The target was a DUF2188 domain-containing protein from the Rhizobium/Agrobacterium group.

Target sequence: MPRAFTSISIFAFDLDDRGQPVRAWKTVYDGGEAEAVEEAKAAARSHAGALVVKREGHPVVGEEGDPIVVFQSGKIGDFD

Starting nanobody, numbered sequentially along the chain: QVQLVESGGGLVQAGGSLRLSCAASGRTSSISIMGWFRQAPGKEREFVAAIKWSRGTTYYADSVKGRFTISRDNAKNTVYLQMNSLKPEDTAVYYCAAKVNPGVGFRPGDFDYWGQGTQVTVSS

Folding the sequences together gives this model.
């Protein structure tokens, strides 16, 4: 029986020469939402910004839901 | 006090592969995260990949995700960077780096120890 799933991603952002936030790195996090938020907080102490996004998907149809921001800190840029 | 020694760089054709190694020695028990940076001529040193020593969680820059794989061998205190599908824009000096602080800040200033660098050149 197919089941819906949640994916959690962490993004870190740095500033470019014009001060605009650009993506420094991304990871698809293989832990819980609370742990991802703690990692993002640590990232934000060094990087210009950090973001935790989750998406709900349905594996049978391969459909991926809209991103849901569960945490953000600092300067956030495009994450898609 | 930790010493990092990279190896495995060289010249390779576009589409090819290389495997970098970084052997750590000294007081390695304090290391929480190891990673790779690179610096092309005229550009700033940029993050490539990192791995948490204890749990093996990996982190990648967008430009290399899906092509590069970081891995570790704790028994040898060694980190590897498998670089596949290489492109000319991957040409750079690659540096191994290590940090004591377990936080996932991956700017150059977050890392405590650095290797000497190894040149990777990707020809068309």

Every structure and binding outcome described here was computed, not measured.

The first mutant combined Tyr59Arg in CDR2 with Asp110Glu in CDR3, and was predicted to lose much of its affinity. In the parent sequence, Tyr59 lay against target Trp25 and Thr27 and hydrogen-bonded to target Glu39, while Asp110 hydrogen-bonded to target Ser46. The mutant could not be placed reliably. Losing the aromatic ring or lengthening the acid could each have been responsible.

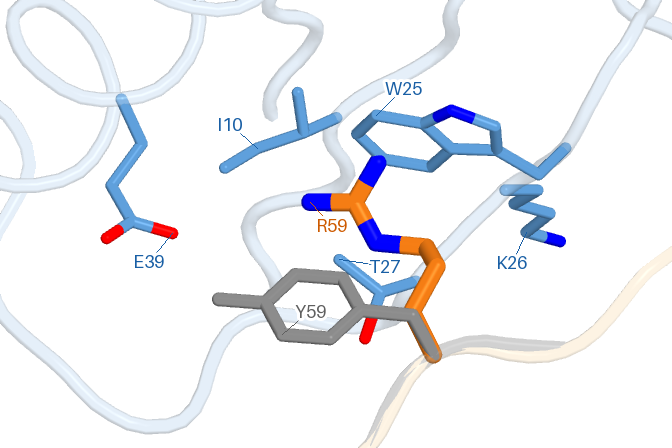
Tyr59Arg overlaid on the parent's pose near target Trp25, Thr27 and Glu39, with the old side chain gray, the new one orange and target residues blue. Throughout, dashed lines are the polar contacts of just the one model drawn; the discussion ignores those that don't recur across predictions.

With Lys52Arg in CDR2 and Arg107Gly in CDR3, the target was predicted to be engaged far worse than by the parent sequence. Lys52 had formed a salt bridge with target Glu39. Arg107 had formed one with target Asp14 and rested against target His47. No dependable pose emerged. Arginine preserved the charge at 52, so removing the side chain at 107 seemed the likelier cause.

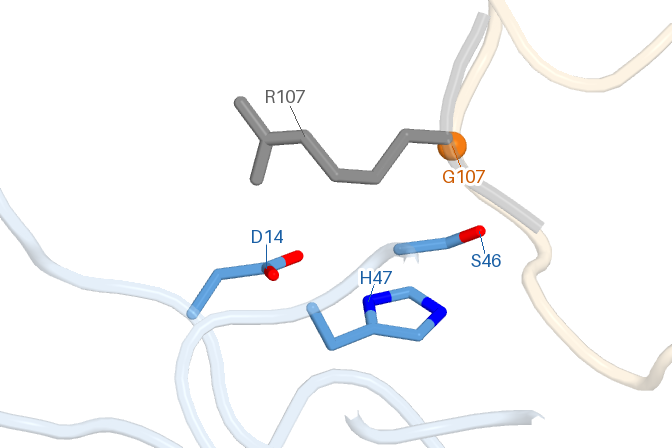
Arg107Gly with target Asp14, Ser46 and His47.

By the model's reckoning, the CDR3 mutant Val104Ile/Phe106Arg was a much weaker binder than the parent sequence. Both original side chains had packed against target Trp25, with Val104 also reaching target Glu39 and Ala43. The binding mode became uncertain, perhaps because this patch tolerated extra bulk or a positive charge poorly.

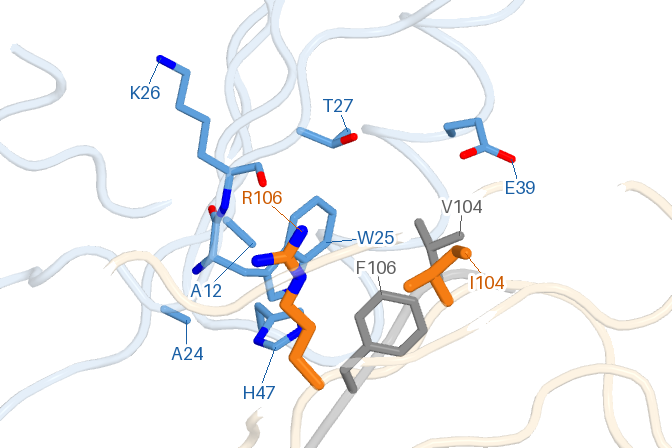
Val104Ile and Phe106Arg overlaid on the parent's pose near target Trp25, Glu39 and His47.

Gly105Tyr with Phe106Ser was expected to cause a large loss in affinity. Gly105 had only grazed target Ala43, Ser46 and His47, while Phe106 had met target Trp25 with its ring and target His47 with a backbone hydrogen bond. No convincing complex was found. Tyrosine may have crowded the loop, and serine offered little nonpolar surface to the tryptophan.

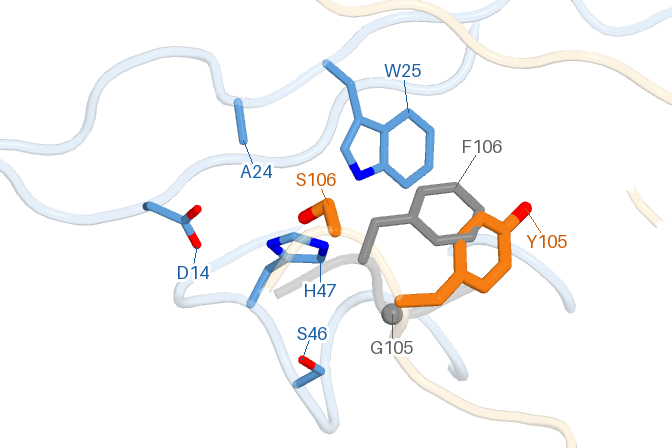
Gly105Tyr and Phe106Ser overlaid on the parent's pose near target Trp25, Ser46 and His47.

With Asp110Thr alone, predicted engagement fell far below that of the parent sequence. The aspartate had hydrogen-bonded to Ser46 on the target helix, and the mutant had no reliable pose. Threonine can also form hydrogen bonds, so the carboxylate's charge or geometry probably mattered, possibly to the shape of CDR3 as well.

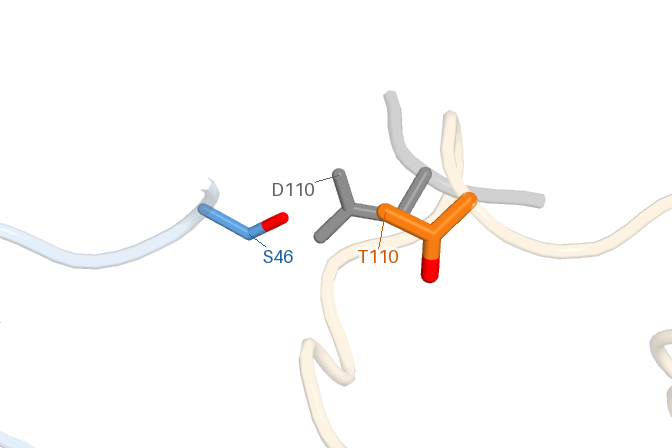
Asp110Thr with target Ser46.

The Gly103Lys/Phe106Tyr mutant was computed to bind much more weakly than the parent sequence. Gly103, in CDR3, had just brushed target Ala42, and Phe106 had lain against target Trp25. The pose was again unresolved, leaving open whether the long, charged lysine or the added hydroxyl was at fault.

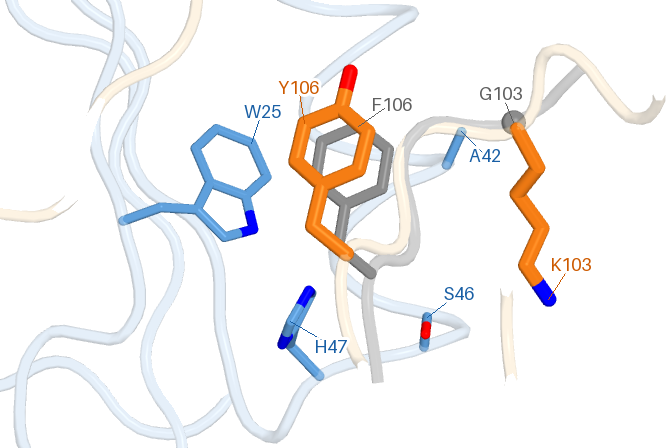
Gly103Lys and Phe106Tyr with target Trp25, Ala42, Ser46 and His47.

Val104Ala brought a predicted gain in affinity. Valine had touched target Trp25, Glu39 and Ala43, whereas alanine kept only the Trp25 contact. The lost contacts did not explain the gain, but a smaller side chain may have let CDR3 settle more easily between the target's strand and helix. This mutant became the parent sequence.

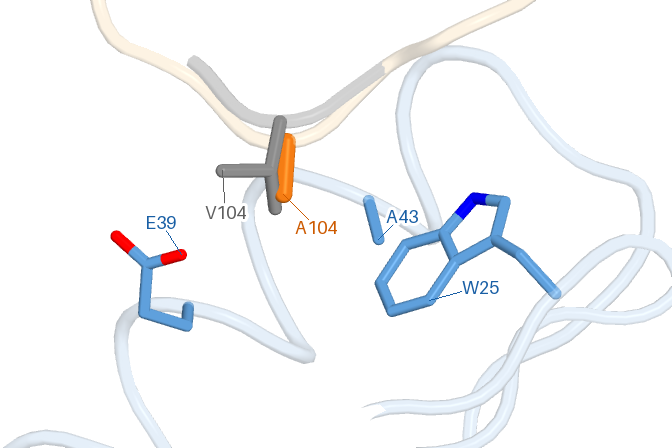
Val104Ala with target Trp25, Glu39 and Ala43.

With Arg55Lys in CDR2 and Gly105Tyr in CDR3, the modelled target was held far less well than by the parent sequence. Arg55 had formed a salt bridge with target Asp30, and Gly105 had sat at the edge of target Ala43, Ser46 and His47. No trustworthy pose remained. Both mutants carrying Tyr105 had now lost their pose, casting suspicion on the large ring, though it was never tested alone.

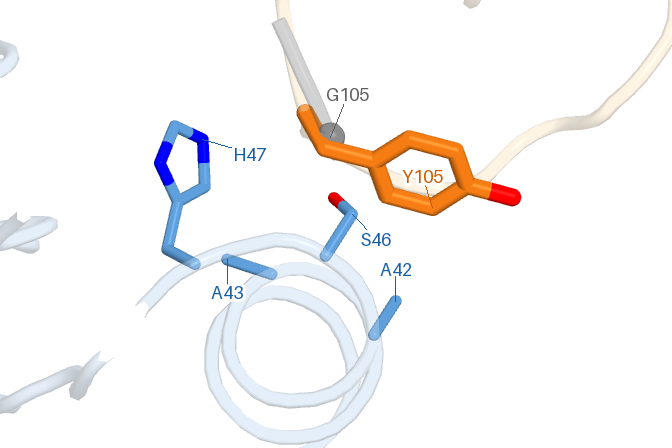
Gly105Tyr with target Ala42, Ala43, Ser46 and His47.

The model rated Lys52Arg/Phe106Leu a stronger binder than the parent sequence. Arg52 retained the salt bridge to target Glu39. Leu106 retained both the packing on target Trp25 and the backbone hydrogen bond to target His47, so an aromatic ring was not required there. The unchanged contacts did not show which mutation helped, and both were carried forward. Tolerance of Arg52 also pointed to Arg107Gly as the cause of the earlier loss.

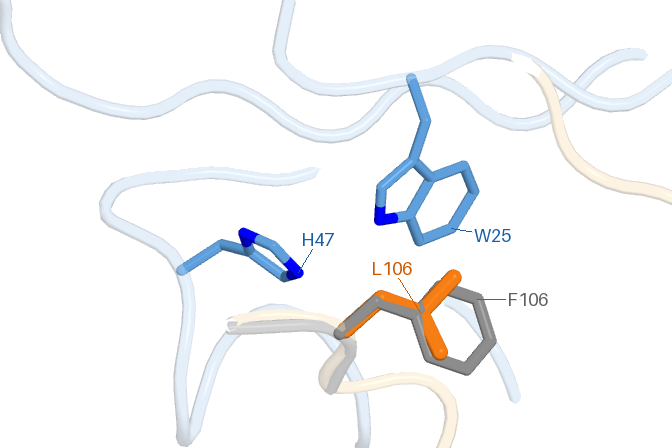
Phe106Leu with target Trp25 and His47.

Arg55Lys on its own made no real difference to predicted affinity. In the parent sequence, Arg55 now formed salt bridges with target Asp30 and Glu35, whereas lysine made no persistent contact. Those bridges therefore appeared dispensable, at least while a flexible, positive side chain remained. Arg55 was kept.

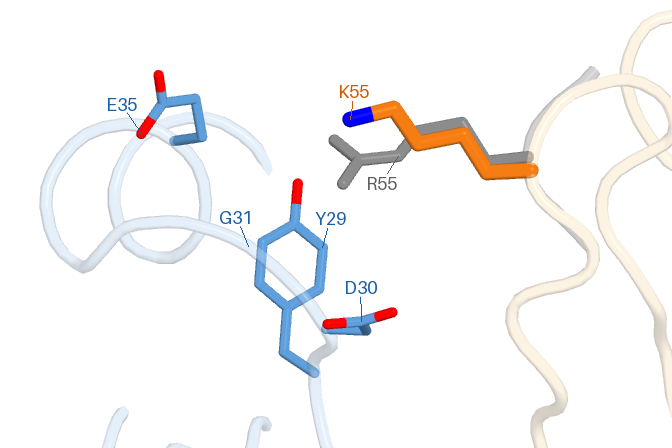
Arg55Lys with target Tyr29, Asp30 and Glu35.

With Thr57Val in CDR2 and Ala104Met in CDR3, predicted engagement was far poorer than for the parent sequence. Thr57 had rested on target Tyr29, and Ala104 had by now nestled against target Trp25, Glu39 and Ala43. The mutant could not be positioned with confidence. Valine nearly matches threonine in shape, so crowding by methionine was plausible, although the missing hydroxyl could also have mattered.

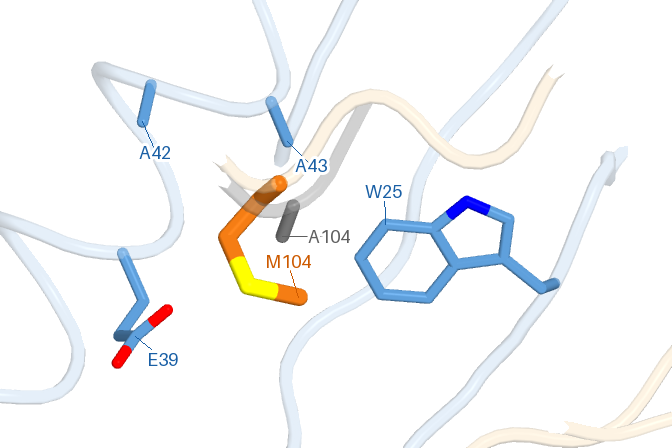
Ala104Met with target Trp25, Glu39, Ala42 and Ala43.

By the model's reckoning, the CDR2 mutant Arg55His/Thr58Ser was a weaker binder than the parent sequence. His55 gave up the salt bridges to target Asp30 and Glu35, while Ser58 preserved the backbone hydrogen bond to target Thr27. Lysine had shed the same bridges without penalty, so the cost may have come from histidine's ring, its largely absent charge, or the change at 58.

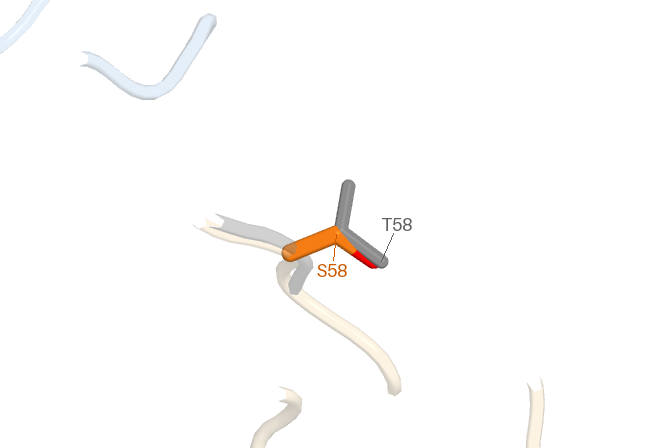
Thr58Ser, with no target residue near enough to be drawn.

Thr58Gln together with Gly103Ala was predicted to raise affinity. Gln58 made the same backbone hydrogen bond to target Thr27, and Ala103, like glycine, only skimmed target Ala42. These contacts offered no explanation. Alanine may have stiffened CDR3, but neither mutation was isolated. Both entered the parent sequence.

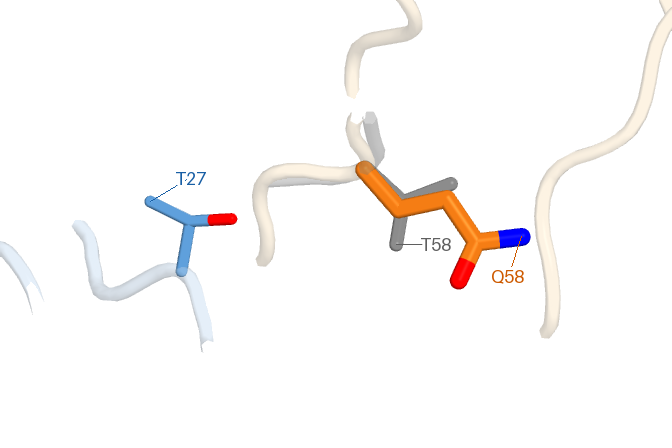
Thr58Gln with target Thr27.

With Ala104Leu, the target was predicted to be engaged far worse than by the parent sequence. Leucine kept alanine's contacts with target Trp25 and Glu39, and added packing and a backbone hydrogen bond to target Ala43. Elsewhere, however, binder Tyr59 lost its hydrogen bond and packing with target Glu39. The larger side chain probably shifted the interface, at a cost not offset by its new contacts or by relief of a like-charge approach between binder Lys65 and target Lys26.

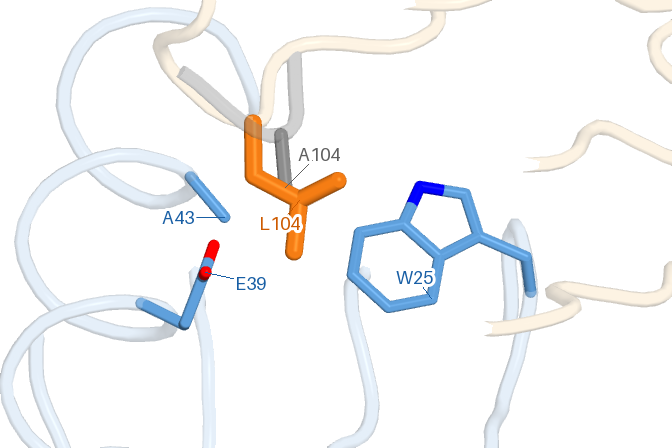
Ala104Leu with target Trp25, Glu39 and Ala43.

The Arg52His/Gln58Ile mutant was computed to be a far weaker binder than the parent sequence. His52 made no lasting contact in place of the salt bridge to target Glu39. Ile58 kept the backbone hydrogen bond to target Thr27, and binder Thr57 gained packing on that residue. Losing the bridge was the likelier cause, since histidine is shorter and mostly neutral, though isoleucine may have contributed.

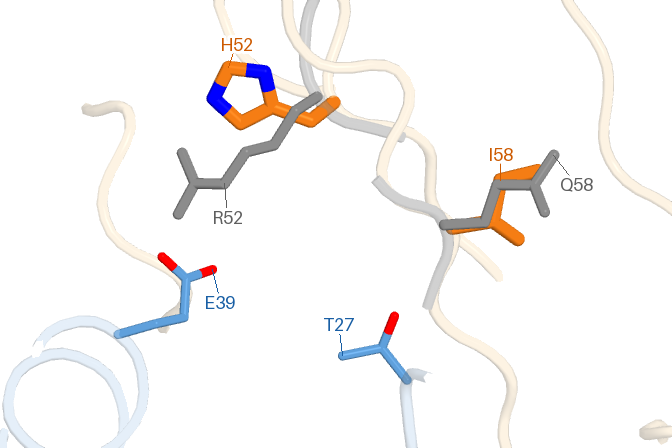
Arg52His and Gln58Ile with target Thr27 and Glu39.

Arg55Tyr brought a predicted loss in affinity. Arginine had paired with target Glu35, and tyrosine found no stable partner. Together with the lysine and histidine results, this suggested that a flexible, positive side chain suited this acidic patch better than a ring, even without a persistent salt bridge. The parent sequence stood.

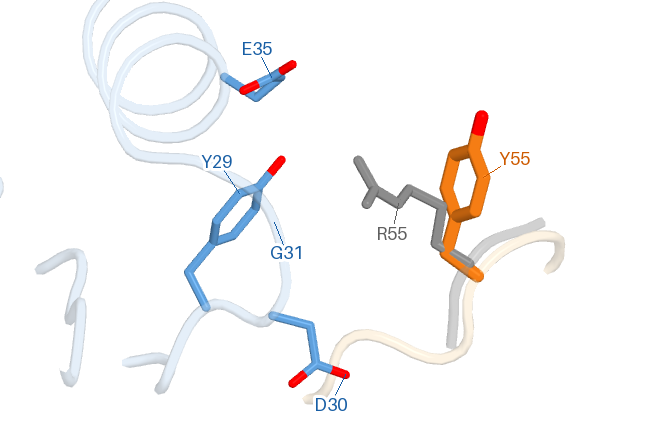
Arg55Tyr with target Tyr29, Asp30 and Glu35.

The best design carried Lys52Arg, Thr58Gln, Gly103Ala, Val104Ala and Phe106Leu. It had a confidently modelled interface and was predicted to bind far better than the starting nanobody.

Final sequence: QVQLVESGGGLVQAGGSLRLSCAASGRTSSISIMGWFRQAPGKEREFVAAIRWSRGTQYYADSVKGRFTISRDNAKNTVYLQMNSLKPEDTAVYYCAAKVNPAAGLRPGDFDYWGQGTQVTVSS

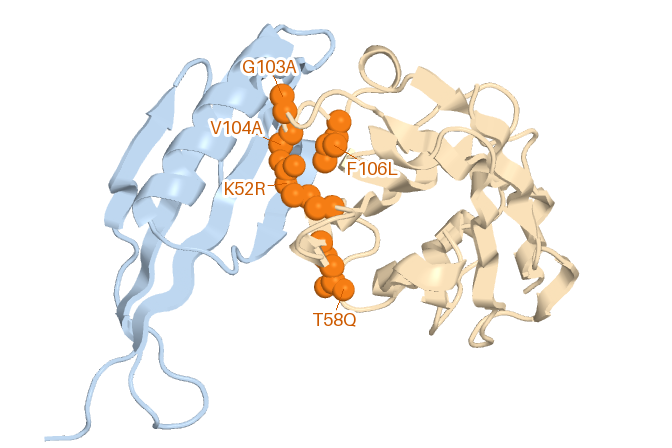
The final complex, with the target pale blue, the binder pale orange and side chains differing from the start shown as orange spheres.

Overall, the predictions favored a binder that surrounded target Trp25 with Phe47, Tyr59, a small residue at 104 and a nonpolar one at 106. Target Glu39 was best met by a long, positive side chain at 52 and a hydrogen bond from Tyr59. Binder positions 58, 60 and 106 used their backbones to hold target Thr27, Lys26 and His47, respectively. Around this core, the favored design paired binder Arg107 with target Asp14, Asp62 with target Arg23, and Asp110 with target Ser46, and kept a positive residue at 55 near target Asp30 and Glu35.

The clearest changes to avoid, according to the predictions, were bulk at 104, threonine in place of Asp110 and tyrosine at 55. Paired mutations also argued, less directly, against large residues at 103 and 105, polar or charged ones at 106, replacing Tyr59, and removing the positive charge at 52 or 107.